Scientist: An arginine projects from a helix at the site we are looking at, on a heavy metal transporter from Actinomycetota. The binder is a nanobody, numbered sequentially along its chain rather than by an antibody scheme.

The target sequence is: MSEQQWSATGLTCGHCSQSVTKNLSALAGVTSVNIDVKPDEASHITTIADRDLSADEVFGALRASGNYVLVR

The starting nanobody is: QWQLVESGGGLVQAGGSLRLSCTASGFSIRDYFLGWYRQTAGNEREWVAFIGRGGTPVYADSVKGRFTISRDNAKNTVYLQMNSLKPEDTAVYYCTAMNLYADPDEPYEYWGQGTPVTVSS

How do they meet?

Colleague: Every structure and outcome here is computed, and none is backed by experiment. That arginine, target Arg63, forms a salt bridge with binder Glu109 and a hydrogen bond with binder Tyr37. The binder's Phe33, Trp47, Phe50, Arg53 and Met98 line the same helix, from target Asp56 to Ala64. Binder Leu100, Tyr101 and Tyr108, all in CDR3, reach a target loop running from Val69 to Arg72.

Scientist: Call the running best design the template. What does A102Y do in CDR3?

Colleague: It ranks higher and becomes the template. Alanine only grazes target Val69 and Leu70, whereas Tyr102 makes a backbone-to-backbone hydrogen bond with Leu70. Since the bond uses main-chain atoms, the side chain probably helps by settling CDR3 alongside the target loop.

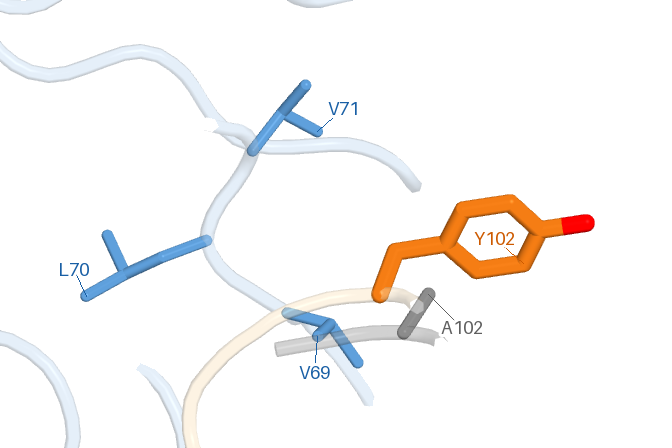
A102Y is shown near target Val69, Leu70 and Val71, with the old side chain gray, the new one orange and target residues blue. In every panel, a dashed line is a polar contact in that particular model; the text counts only contacts that most of the models share.

Scientist: What about F33E, in CDR1?

Colleague: That ranks far lower, so Phe33 stays. Its ring lies against target Asp56, Phe59 and Gly60, while the glutamate variant cannot be placed reliably. Glycine leaves room on a helix for a flat ring, and a carboxylate there would likely be repelled by Asp56.

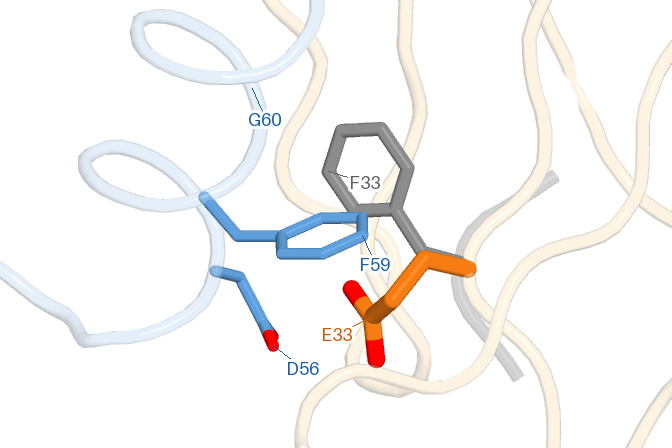
F33E is shown with target Asp56, Phe59 and Gly60.

Scientist: How does G52R fare in CDR2?

Colleague: It is computed to be unfavorable and is dropped. Glycine scarcely reaches target Asp56. Arginine rests against both Asp56 and Glu57, but binder Phe33 loses its contact with Asp56, so the new contacts may come at a neighbor's expense.

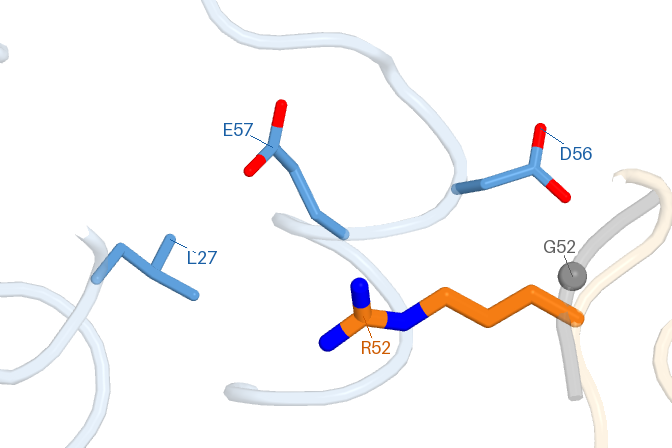
G52R appears with target Leu27, Asp56 and Glu57.

Scientist: And E109D, in CDR3?

Colleague: This mutation ranks higher and joins the template. Both acids form the salt bridge with target Arg63, and binder Tyr101 loses its contact with target Val71. The shorter aspartate may hold the bridge with less flexibility, but the contacts alone don't explain the gain.

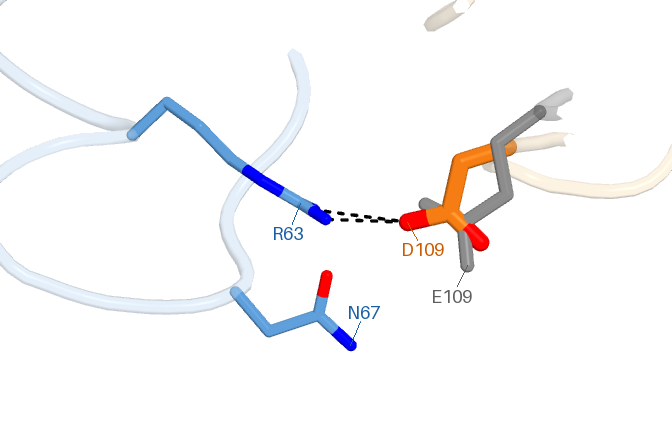
E109D is drawn beside target Arg63 and Asn67.

Scientist: What happens with Y101E in the same loop?

Colleague: The design ranks far lower, and Tyr101 is kept. Tyrosine leans on target Leu70 and Arg72, and with glutamate no dependable pose emerges. An acid might seem a good partner for Arg72, but the ring's broad surface apparently matters more.

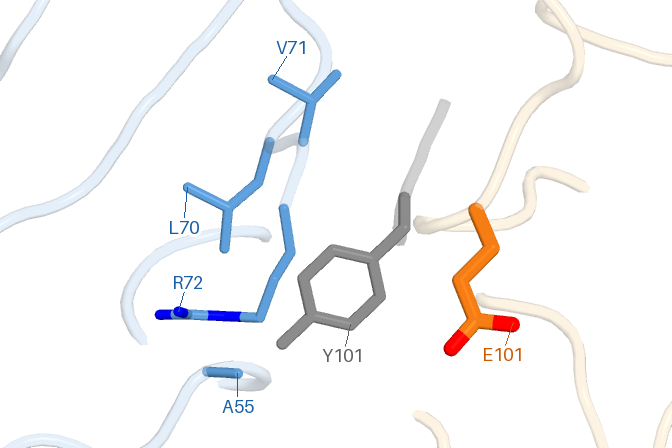
Y101E is shown with target Ala55, Leu70, Val71 and Arg72.

Scientist: Back in CDR2, what does R53K do?

Colleague: It is computed to be strongly unfavorable, so Arg53 remains. Arginine meets target Asp56 through packing, a salt bridge and a backbone hydrogen bond, and lysine keeps only the backbone bond. Binder Gly54 gains a backbone bond to Asp56 and binder Tyr101 regains target Val71, but binder Tyr37 and Tyr108 let go of target Arg63 and Val69, respectively. Positive charge alone seems insufficient.

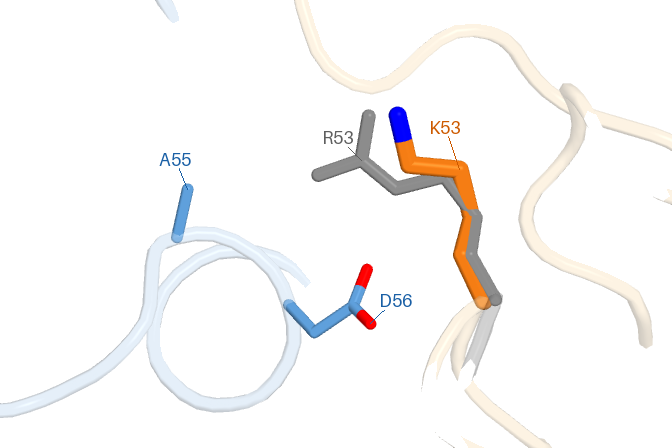
R53K appears beside target Ala55 and Asp56.

Scientist: Where does N99F, in CDR3, rank?

Colleague: Lower, and it is not carried forward. Either residue only brushes target Phe59 and Val69, so the ring adds little. Meanwhile binder Tyr37 loses its hydrogen bond to target Arg63, and binder Tyr108 comes off target Val69, suggesting that the extra bulk shifts its surroundings.

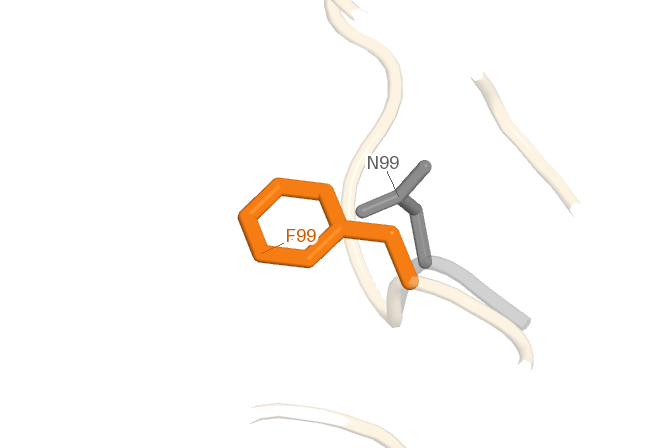
N99F is shown with no target residue close enough to draw.

Scientist: What about D109K?

Colleague: It ranks far lower, leaving Asp109 in place. Aspartate pairs with target Arg63, whereas the lysine variant has no trustworthy pose. Replacing a salt bridge with facing positive charges is the likely cause.

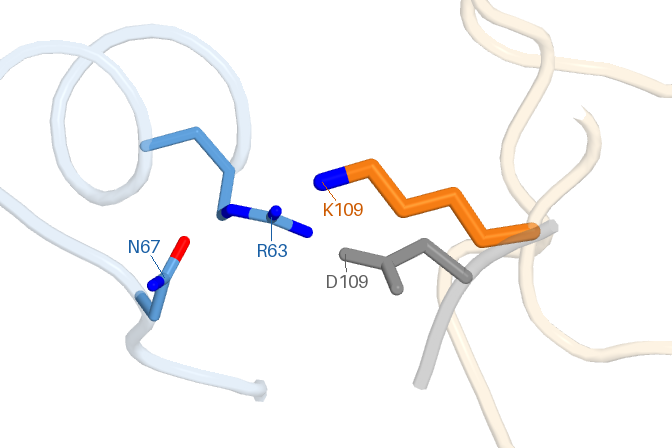
D109K is drawn with target Arg63 and Asn67.

Scientist: And next door, Y108D?

Colleague: That is computed to be favorable, and the template takes it. Tyrosine at this stage hydrogen-bonds to target Thr9 and sits against target Val69, while aspartate keeps just the Val69 contact. No new contact accounts for the improvement.

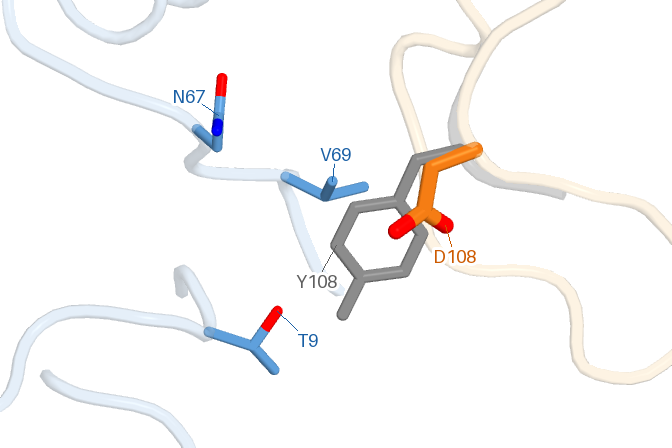
Y108D appears with target Thr9, Asn67 and Val69.

Scientist: How does the round with F33T go?

Colleague: It ranks far lower and is discarded. Phe33 covers target Asp56, Phe59 and Gly60, but with threonine the binder's placement is uncertain. Threonine is neutral, so charge cannot explain both results at this position. Loss of the large nonpolar ring could.

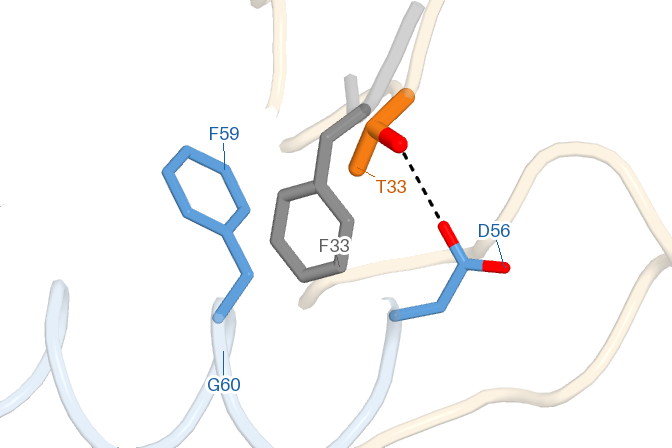
F33T is shown beside target Asp56, Phe59 and Gly60.

Scientist: What does G52R do on the current template?

Colleague: Here it ranks far lower, and Gly52 stays. Where glycine skims target Asp56, arginine now lies against target Glu57 only. Binder Arg53 loses its backbone bond to Asp56, and binder Leu100 loses contact with target Ala55. The cost of a mutation can evidently depend on the rest of the design.

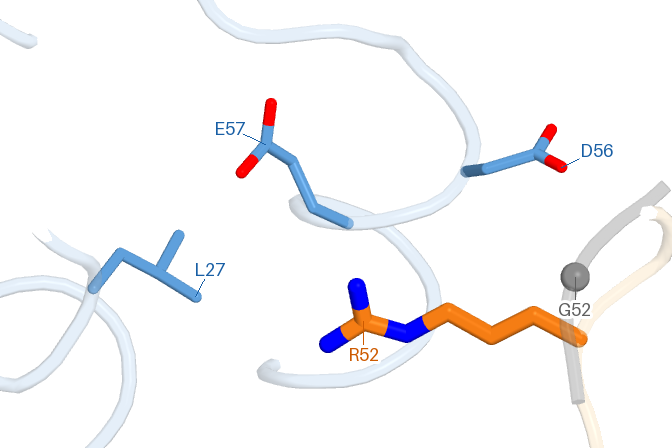
G52R is drawn near target Leu27, Asp56 and Glu57.

Scientist: What about Y102F?

Colleague: It ranks about level, so the template keeps Tyr102. Phenylalanine makes the same main-chain hydrogen bond with target Leu70, which suggests that the tyrosine hydroxyl contributes little.

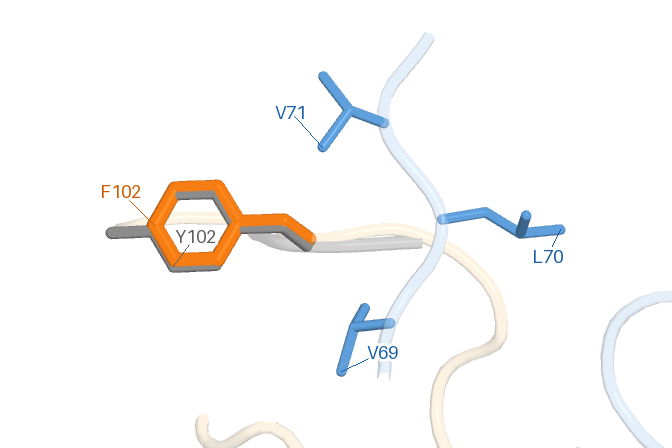
Y102F appears with target Val69, Leu70 and Val71.

Scientist: And L100D, also in CDR3?

Colleague: That is computed to be highly unfavorable, and Leu100 is retained. Leucine nestles against target Ala55, Asp56 and Phe59 while its backbone bonds to that of target Leu70. The aspartate variant yields no reliable pose, plausibly because it puts a negative charge on a largely nonpolar patch beside another acid.

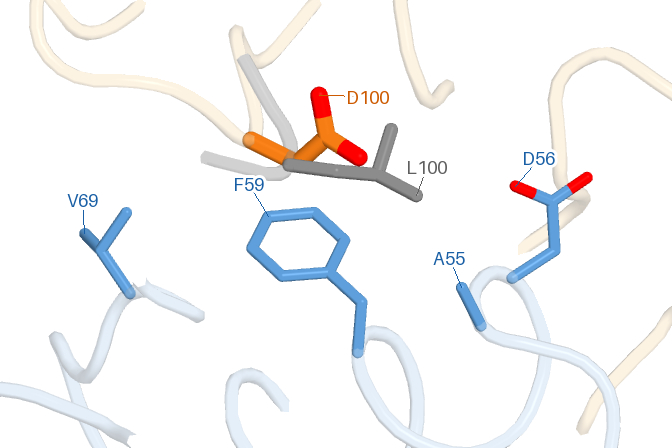
L100D is shown with target Ala55, Asp56, Phe59 and Val69.

Scientist: How does L100R compare with the template?

Colleague: It also ranks far lower and is set aside. Arginine keeps leucine's contacts and adds a salt bridge to target Asp56, while binder Gly54 gains a backbone bond to Asp56 and binder Tyr101 reaches target Ala55. However, binder Arg53 loses its packing and salt bridge with Asp56, and binder Tyr37 its bond to target Arg63. The new arginine may compete with Arg53, and neither charge tried seems to suit this spot.

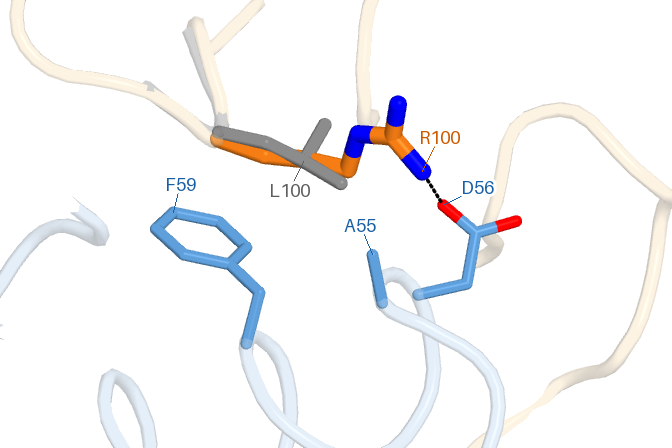
L100R is drawn beside target Ala55, Asp56 and Phe59.

Scientist: What happens with G52Y?

Colleague: The ranking is essentially unchanged, and so is the template. Tyrosine lies against target Asp56 and Glu57, well beyond glycine's faint contact, and no neighbor loses a contact. Size alone therefore seems not to be arginine's problem here; disturbing nearby residues fits better.

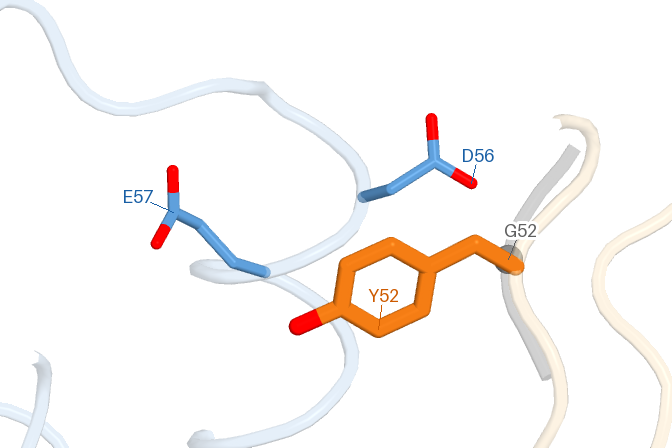
G52Y appears with target Asp56 and Glu57.

Scientist: And R53H?

Colleague: It ranks about the same, so Arg53 stays. Histidine keeps the packing and backbone bond with target Asp56 and replaces the salt bridge with a hydrogen bond, though binder Leu100 loses touch with Asp56. Taken with lysine, this suggests that engaging Asp56 through the side chain matters more than carrying a charge.

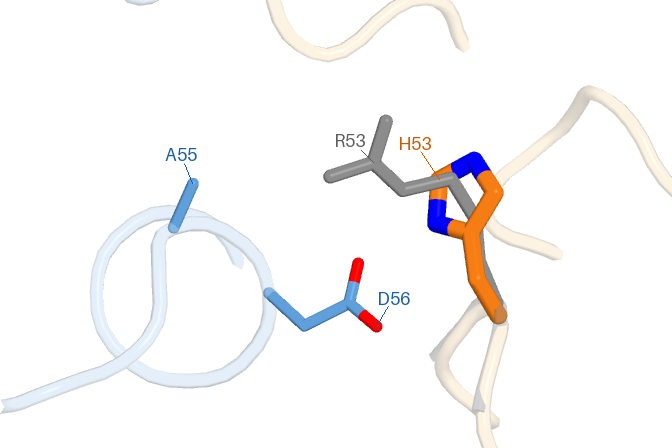
R53H is shown near target Ala55 and Asp56.

Scientist: What does Y102V do?

Colleague: It is computed to be roughly neutral and is not adopted. Valine preserves the backbone bond with target Leu70 and adds contact with target Val69. Tyrosine, phenylalanine and valine all support the bond that alanine lacks, so a ring appears unnecessary.

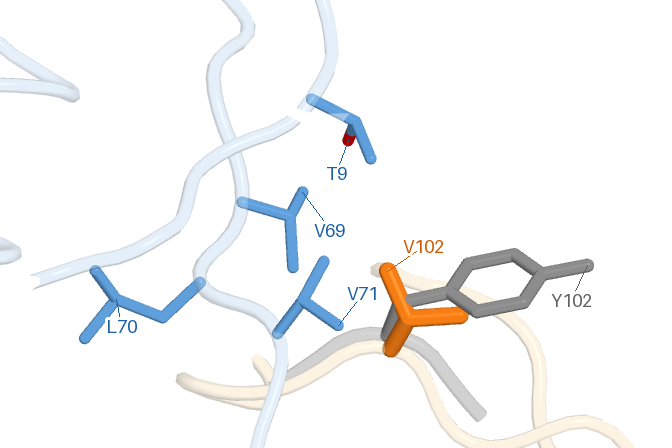
Y102V is drawn with target Thr9, Val69, Leu70 and Val71.

Scientist: Which design is best overall?

Colleague: The one carrying A102Y+Y108D+E109D. It ranks far higher than the start, and its interface is predicted with confidence.

Its sequence is: QWQLVESGGGLVQAGGSLRLSCTASGFSIRDYFLGWYRQTAGNEREWVAFIGRGGTPVYADSVKGRFTISRDNAKNTVYLQMNSLKPEDTAVYYCTAMNLYYDPDEPDDYWGQGTPVTVSS

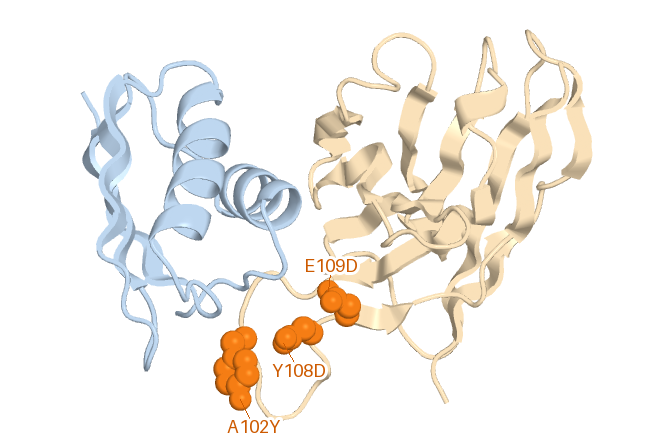
The whole final complex shows the target in pale blue and the binder in pale orange, with side chains that differ from the start as orange spheres.

Scientist: So what does this target want from a binder?

Colleague: The predictions favor nonpolar cover around target Phe59, from an aromatic ring at binder position 33 and a leucine at 100, with another ring at 101 against target Leu70 and Arg72. Target Arg63 calls for an acid at binder 109, preferably aspartate, and target Asp56 for arginine or histidine at binder 53. Binder Tyr37, Trp47, Phe50 and Met98 also contact the helix, but no round varies them.

On the binder, position 102 does best with a side chain larger than alanine that supports backbone pairing with the target loop, 108 favors aspartate over tyrosine, and 52 accepts glycine or tyrosine. The predictions argue against glutamate or threonine at 33, charge at 100, an acid at 101, lysine at 53 or 109, and arginine at 52, even where a mutation adds contacts of its own.